Reshaping a minibinder against ribosomal protein uL18

The target is uL18, a protein of the large ribosomal subunit, here from Alphaproteobacteria. The site is a face of its beta strands and the loops beside them, where aromatic side chains lie among polar and charged ones.

Target sequence: MPIQSKKIRRTNRIRFKLKLKPNLRLSLFRSNNHIYAQLIDDEKNITVLSASSAEKKIKDIKSSPKEIAFKVGEVMGERISEKKIKQKISFDRGPYLYHGRVEELAKGVRSKGIKF

Starting binder, 73 residues: GPSVRQSIAQLRRFARDLRNRPDGEELLVEIARDLLRDFRREGRGGQEDMRPMARSVVRRFLRWRRAQAAAAQ

The predicted pose of the binder on its target:
Amino acid sequence: MPIQSKKIRRTNRIRFKLKLKPNLRLSLFRSNNHIYAQLIDDEKNITVLSASSAEKKIKDIKSSPKEIAFKVGEVMGERISEKKIKQKISFDRGPYLYHGRVEELAKGVRSKGIKF
Amino acid sequence: GPSVRQSIAQLRRFARDLRNRPDGEELLVEIARDLLRDFRREGRGGQEDMRPMARSVVRRFLRWRRAQAAAAQ
């Protein structure tokens, strides 16, 4: 089985299971220059909240990529708390491994009391 | 990496999220630039196709913002 097909199937299986639960999905998108987080309601097909390193208050911070990712996670966690989100939140790392910037963002969100 | 279709879909999602943010226009432009730069770095050719689509998303966002401001007055 081609490596590309195997990776796509695993990703789709995880996302299918998440859609069957009354959960919000914390989804990540990573570019070479920025990291983006979106809290997605798959039933309504909307983004409830987002945070990213492209935001003015974050993009001017002079820190390592990992430190920036942690800050993005903190901002996301603050926004989740401020909106008083009551639904369960599931972490969807997509095709990315859980390390580096992805891991740091998750730690940042958790540092604000968000469970997943 | 992501296709032109996937990148544009992502940009549209950001545009919807940014509708009520004071920095929404500036942020959406920054995101569009980031996605275009990342797509170009991957050496895919056809950069021209993604650029007009990304510009269209930003222009539609601005038109929507103007319509909302006019309705509020």
């Amino acid at each position: 089985m081609p490596i590309q097909s195997k990776k796509i199937r695993r990703t789709n299986r995880i996302r299918f299971k998440l859609k069957l639960k009354p959960n919000l999905r914390l989804s990540l998108f990573r570019s070479n220059n920025h990291i983006y987080a979106q809290l997605i309601d798959d039933e309504k097909n909307i983004t409830v909240l987002s945070a990213s390193s492209a935001e003015k208050k974050i993009k001017d911070i002079k820190s390592s990529p990992k430190e920036i990712a942690f800050k993005v996670g903190e901002v996301m966690g603050e926004r989740i708390s401020e909106k008083k989100i009551k639904q369960k939140i599931s972490f969807d790392r997509g095709p990315y491994l859980y390390h580096g910037r992805v891991e740091e963002l998750a730690k940042g969100v958790r540092s604000k009391g968000i469970k997943f | 990496g992501p296709s032109v279709r996937q990148s544009i879909a992502q940009l549209r999602r950001f545009a919807r999220d940014l509708r009520n943010r004071p920095d929404g226009e500036e942020l959406l432009v920054e995101i569009a630039r980031d996605l275009l730069r990342d797509f170009r770095r991957e050496g895919r050719g056809g950069q021209e196709d993604m650029r007009p689509m990304a510009r269209s998303v930003v222009r539609r966002f601005l038109r929507w913002r103007r319509a909302q401001a006019a309705a509020a007055q």

The binder's first helix lies across target Tyr36, Gln38 and Thr47. Its second runs from target Ala54 and Glu55, past Tyr36 and Phe29, to the loop holding Ser31 and Asn32. All structures here are computed, and every verdict on binding comes from those modelled interfaces rather than from measurement. Each round alters the working design, meaning the best so far, and is judged against it.

Round 1. With D17I in the first helix and D34S in the second, predicted affinity falls sharply. Binder Asp17 rested against target Thr47, while Asp34 hydrogen-bonded to target Ser31 and Tyr36 and touched His34. The variant cannot be placed reliably on the target. Serine may be too short to keep those bonds, but either swap could be responsible, and both are dropped.

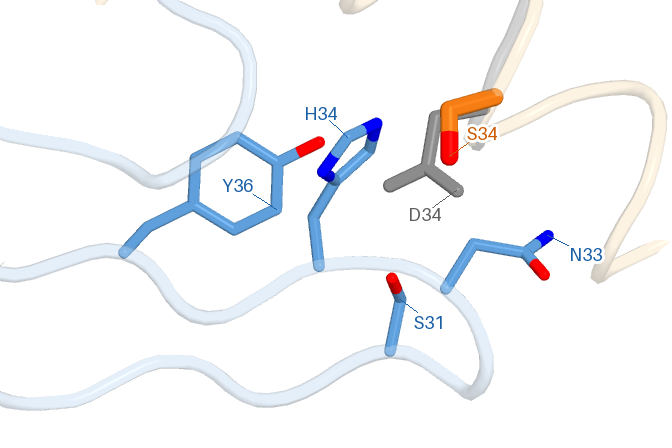
D34S laid onto the earlier pose, with the old side chain gray, the new one orange, and target Ser31, His34 and Tyr36 blue. Here and below, any dashes link polar atoms that lie close in one sampled model; some don't hold up in repeat predictions, and the text doesn't count them.

Round 2. L27Y and E30G change the second helix, and the variant is predicted to bind worse. Binder Leu27 sat against target Ala54 and Glu55, whereas Glu30 only grazed the target. The new binding position is uncertain. Tyrosine may be too bulky here, and glycine tends to loosen a helix. Neither is kept.

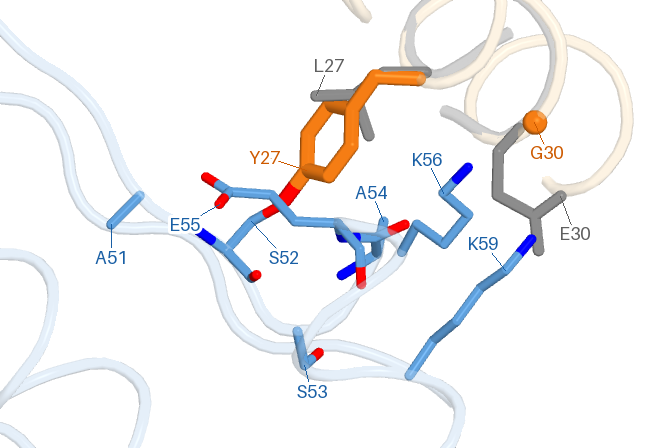
L27Y and E30G overlaid on the earlier pose, near target Ala54, Glu55 and Lys59.

Round 3. D34H is tried alone, and the modelled interaction gets much weaker. No dependable complex emerges. Binder Asp34 offers a compact carboxylate to the hydroxyls of target Ser31 and Tyr36, and a larger, mostly neutral ring probably cannot do the same job. Aspartate stays.

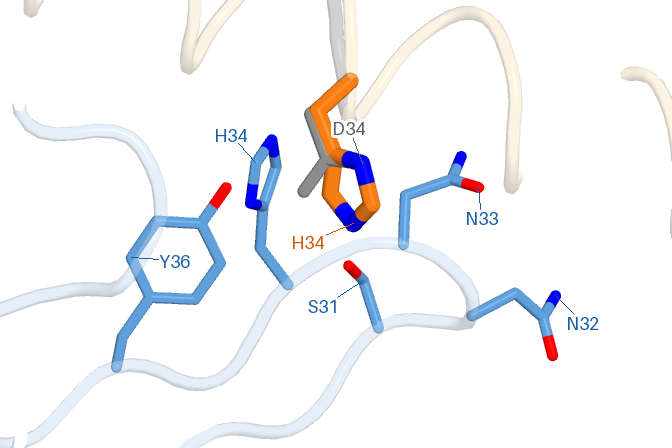
D34H placed on the earlier pose, among target Ser31, Asn32, His34 and Tyr36.

Round 4. After Q10F in the first helix, predicted affinity rises. Binder Gln10 hydrogen-bonded to target Gln38; Phe10 instead lies against target Phe29, Tyr36 and Gln38. Covering this aromatic patch with a nonpolar ring is plausibly worth more than the lost bond. Binder Arg13 also gains contact with target Ile40, and binder Phe14 with target Ser50. Q10F joins the working design.

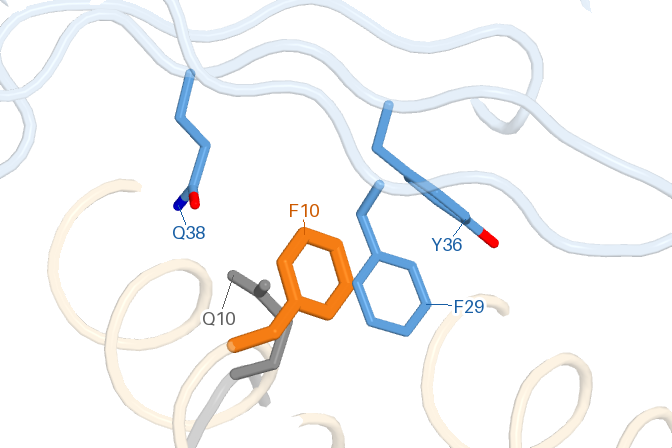
Q10F beside target Phe29, Tyr36 and Gln38.

Round 5. R13P and L27M, one in each helix, give a variant predicted to bind far worse. Binder Arg13 leaned on target Gln38 and Ile40, but Pro13 only brushes Gln38 and Thr47. Binder Met27 loses target Glu55 and scarcely reaches Ala54. Proline's tendency to break helices makes it a likely culprit, though the pair cannot be separated. Both are discarded.

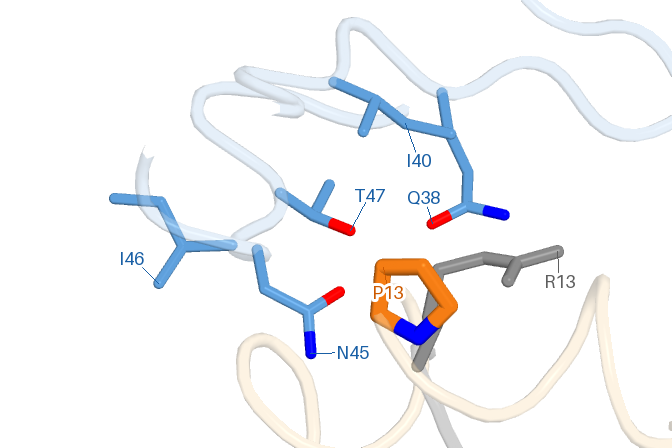
R13P with target Gln38, Ile40 and Thr47.

Round 6. The swap is E30Q in the second helix, and predicted affinity falls. In the current working design, binder Glu30 forms a salt bridge with target Lys59. Gln30 makes only glancing contact with that lysine and target Ala54. Because the side chains are similar in size, the missing charge is the likely cause. Glutamate remains.

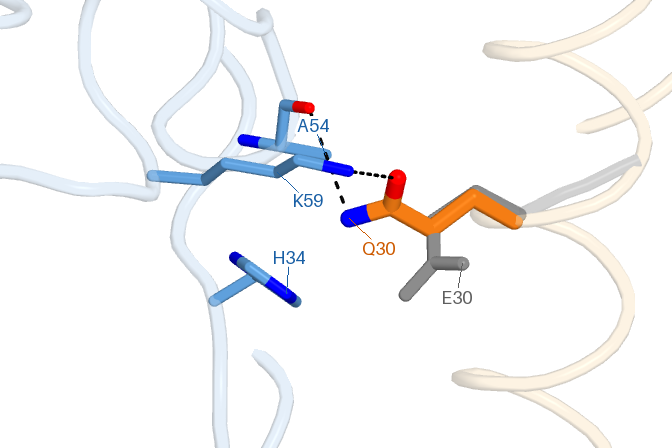
E30Q near target His34, Ala54 and Lys59, with the old binder laid onto the new pose.

Round 7. R41Q, late in the second helix, leaves predicted affinity about the same. Binder Arg41 hydrogen-bonded to target Asn33, and Gln41 finds no lasting partner. A bond at the edge of an interface may add little because water can replace it. The working design keeps arginine.

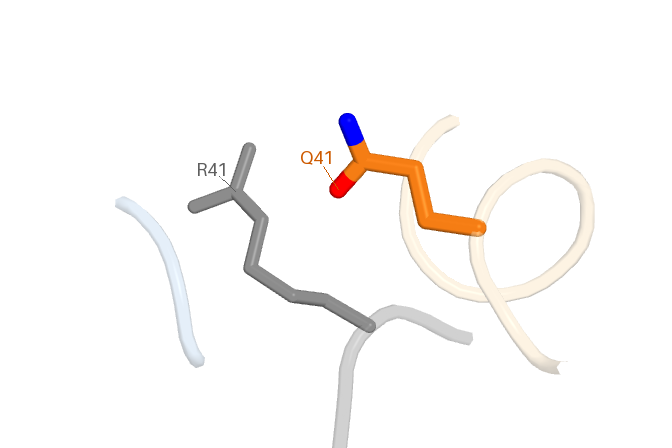
R41Q with the old binder laid onto the new pose and no target residue near enough to draw.

Round 8. P2V in the opening loop comes with R16N in the first helix, and the modelled interaction weakens. Binder Val2 keeps proline's contact with target Phe29 and adds Tyr96. Binder Asn16, however, loses arginine's hydrogen bond to the backbone of target Asn45. Among other shifts, binder Arg13 comes near the similarly charged target Arg25. The lost bond or this repulsion may outweigh the added contacts, and neither swap is kept.

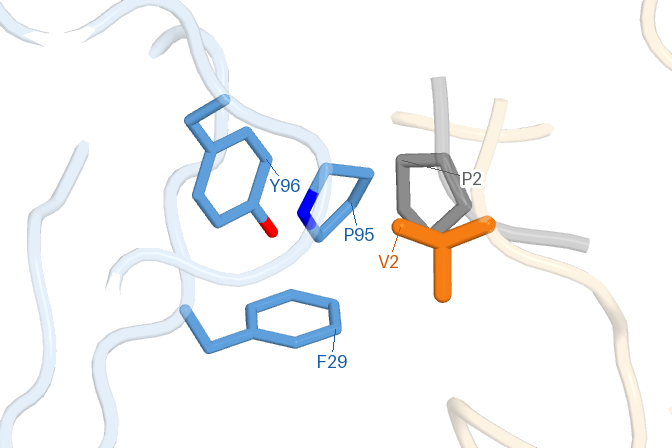
P2V next to target Phe29, Pro95 and Tyr96.

Round 9. With R21H, in the loop between the first two helices, the design is predicted to bind worse. Binder Arg21 formed a salt bridge with target Glu55, despite lying near positive target Arg79. His21 holds no steady contact. Binder Asp23 gains a bridge to target Lys56, while binder Arg13 again approaches target Arg25. The original bridge seems worth its nearby repulsion, and arginine stays.

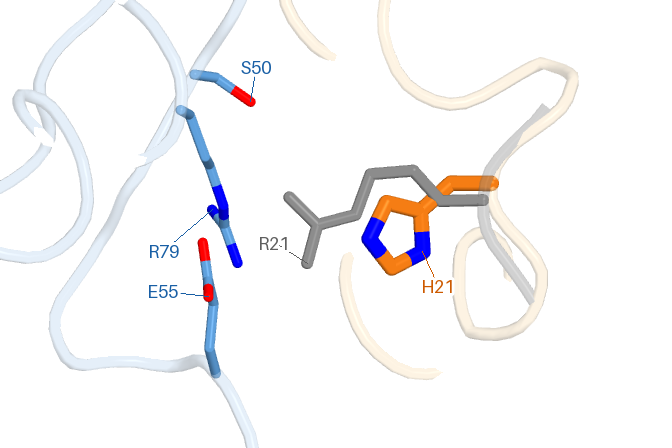
R21H with target Ser50, Glu55 and Arg79.

Round 10. F10Q and R13A go in together, and predicted affinity drops. Binder Gln10 touches target Phe29 but gives up Tyr36 and Gln38. Binder Ala13 loses target Ile40 and only skims Gln38 and Thr47. Removing the ring probably undoes the gain of round 4, although alanine may contribute too. The working design is unchanged.

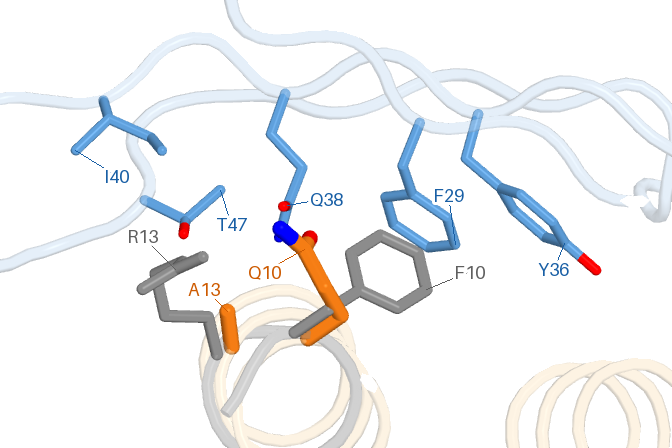
F10Q and R13A facing target Phe29, Tyr36, Gln38 and Ile40.

Round 11. R13N on its own makes the modelled interaction weaker. Binder Asn13 gains a backbone hydrogen bond with target Thr47 but loses arginine's contacts with Gln38 and Ile40. Binder Asp17 picks up contacts with target Leu49 and Ser50. In this setting, the gains apparently do not repay the lost packing, and the swap is set aside.

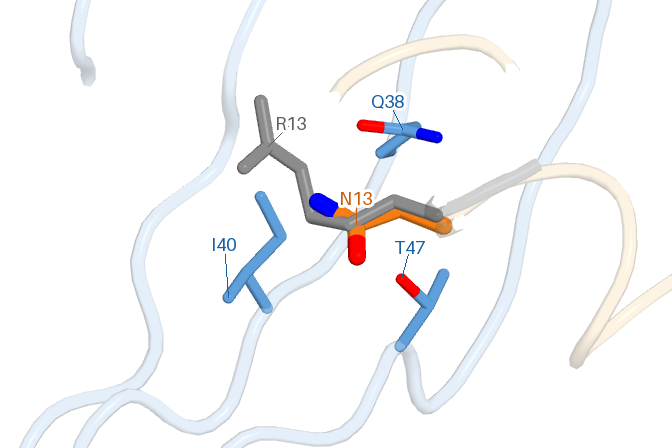
R13N alongside target Gln38, Ile40 and Thr47.

Round 12. D34E lengthens a side chain in the second helix, and predicted affinity falls steeply. The variant has no trustworthy placement on the target. Glutamate keeps the charge, so binder Asp34's bonds to target Ser31 and Tyr36 probably depend on exact reach. Even a conservative swap can be costly where geometry is tight. Aspartate is retained.

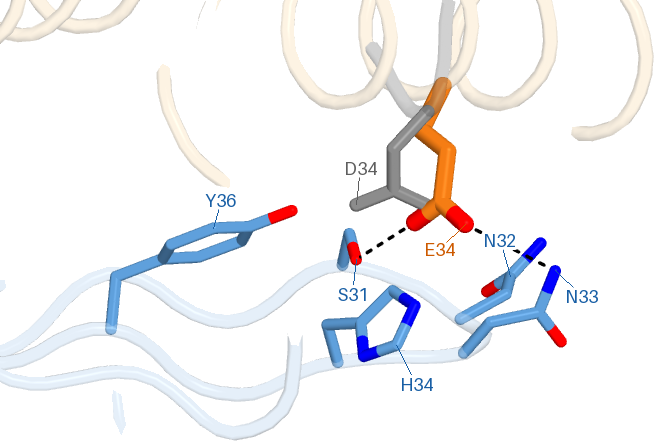
D34E superimposed on the earlier pose, by target Ser31, His34 and Tyr36.

Round 13. D17S alters the first helix, and the variant is predicted to bind better. Binder Ser17 touches target Thr47 and hydrogen-bonds to Ser50, just as Asp17 does in the working design, so the local contacts do not explain the gain. A neutral hydroxyl may be cheaper to remove from water than a carboxylate. Elsewhere, binder Glu26 gains a salt bridge with target Lys56. D17S is carried forward.

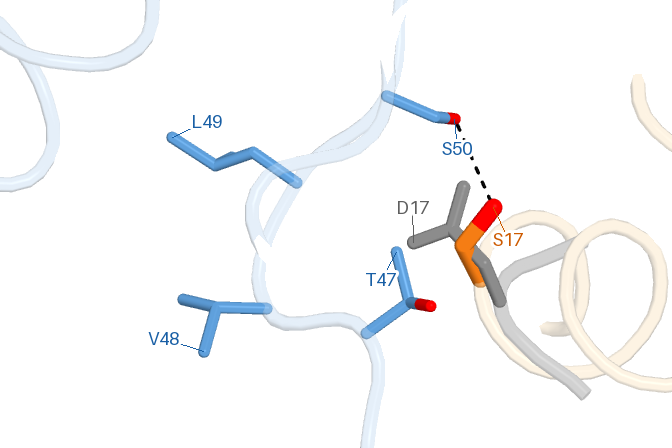
D17S against target Thr47, Leu49 and Ser50.

Round 14. Under D38N in the second helix, the modelled interaction gets weaker. Binder Asn38 still touches target Ser31 and bonds to the backbone of Asn32, but loses aspartate's further hydrogen bonding and packing with that residue. Trading an acceptor oxygen for a donor group probably suits this target loop less well. The swap is dropped.

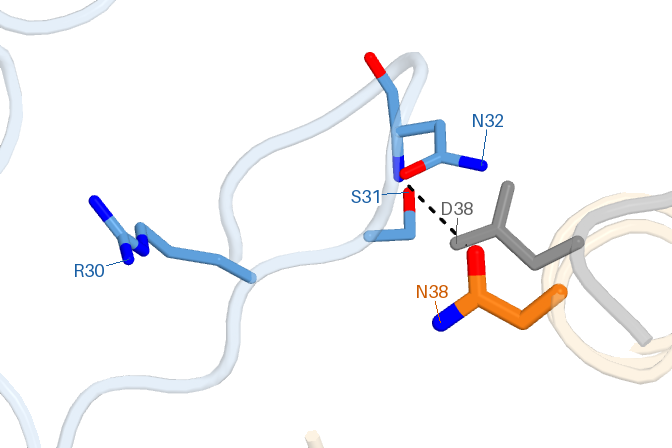
D38N by target Arg30, Ser31 and Asn32.

Round 15. E26D, early in the second helix, is predicted to bind about as well as the working design. The shorter binder Asp26 loses the salt bridge with target Lys56 and finds no steady replacement. That bridge therefore seems to matter little, and is a doubtful explanation for round 13. Glutamate stays.

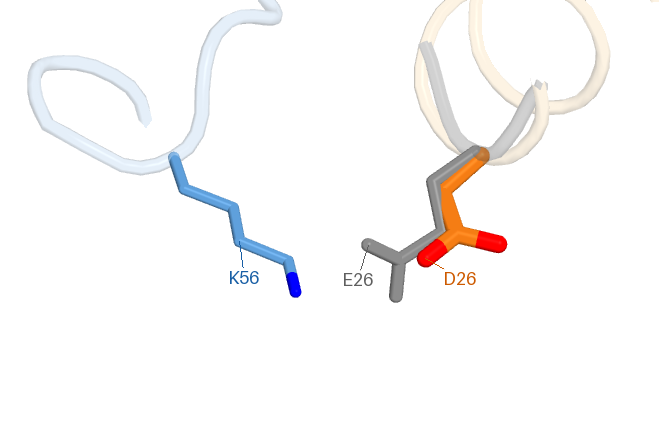
E26D with target Lys56.

Round 16. R13N is paired with I31A in the second helix, and predicted affinity rises. Binder Asn13 gives up arginine's contacts with target Gln38 and Asn45, but this time keeps Ile40 while making the backbone hydrogen bond with Thr47. Binder Ala31 touches target Tyr36, as isoleucine did. Binder Ser7 now meets target Phe29, and binder Phe10 gains a backbone hydrogen bond with target Gln38, which binder Phe14 no longer touches. The smaller alanine may let the helices settle differently. However, D17S has also arrived since round 11, so no single swap can take the credit. Both are kept.

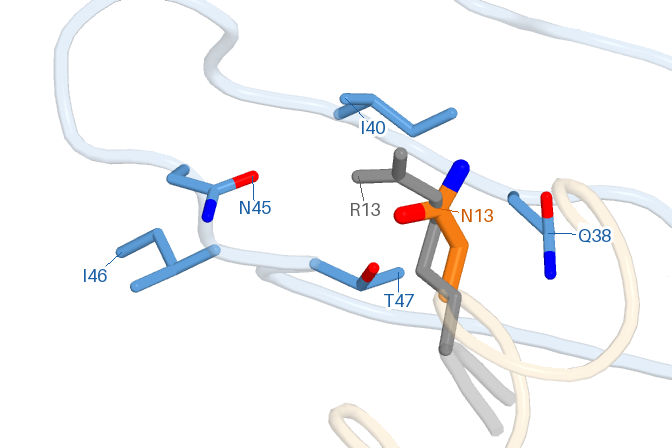
R13N amid target Gln38, Ile40, Asn45 and Thr47.

The best design overall carries Q10F, R13N, D17S and I31A, and is predicted to bind far better than the start, with a confidently modelled interface.

Final binder: GPSVRQSIAFLRNFARSLRNRPDGEELLVEAARDLLRDFRREGRGGQEDMRPMARSVVRRFLRWRRAQAAAAQ

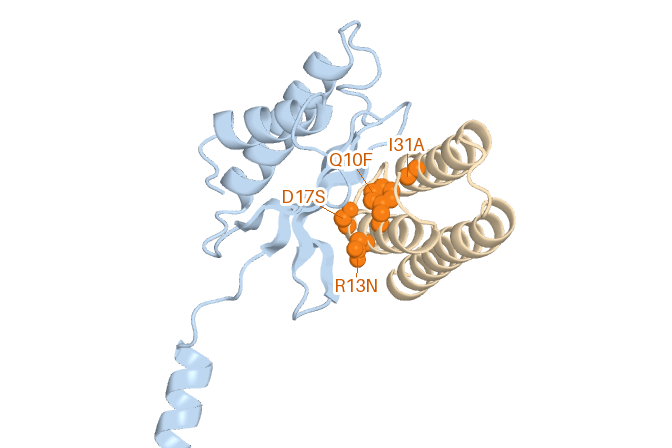
The whole final complex, with the target pale blue, the binder pale orange, and side chains that differ from the start as orange spheres.

Against this target, the predictions favor a nonpolar center bordered by precisely placed polar groups. Binder Phe10, Phe14 and Leu35 cover target Phe29 and Tyr36, though only position 10 of these was varied. Facing the target loop around Ser31, they favor aspartate at binder position 38 and above all at 34. Binder Arg21 and Glu30 are best left charged for target Glu55 and Lys59, and binder Leu27 suits target Ala54 and Glu55, although its replacements came only in pairs.

Near target Thr47, the models prefer a small, neutral serine at binder position 17. Asparagine at binder position 13 is favored only in the company of Ser17 and Ala31, while positions 26 and 41 tolerate the swaps tried. The predictions argue against changing the length or shape of binder Asp34, neutralizing Glu30 or Asp38, removing the ring at position 10 and, less certainly, putting proline or glycine in the contact helices.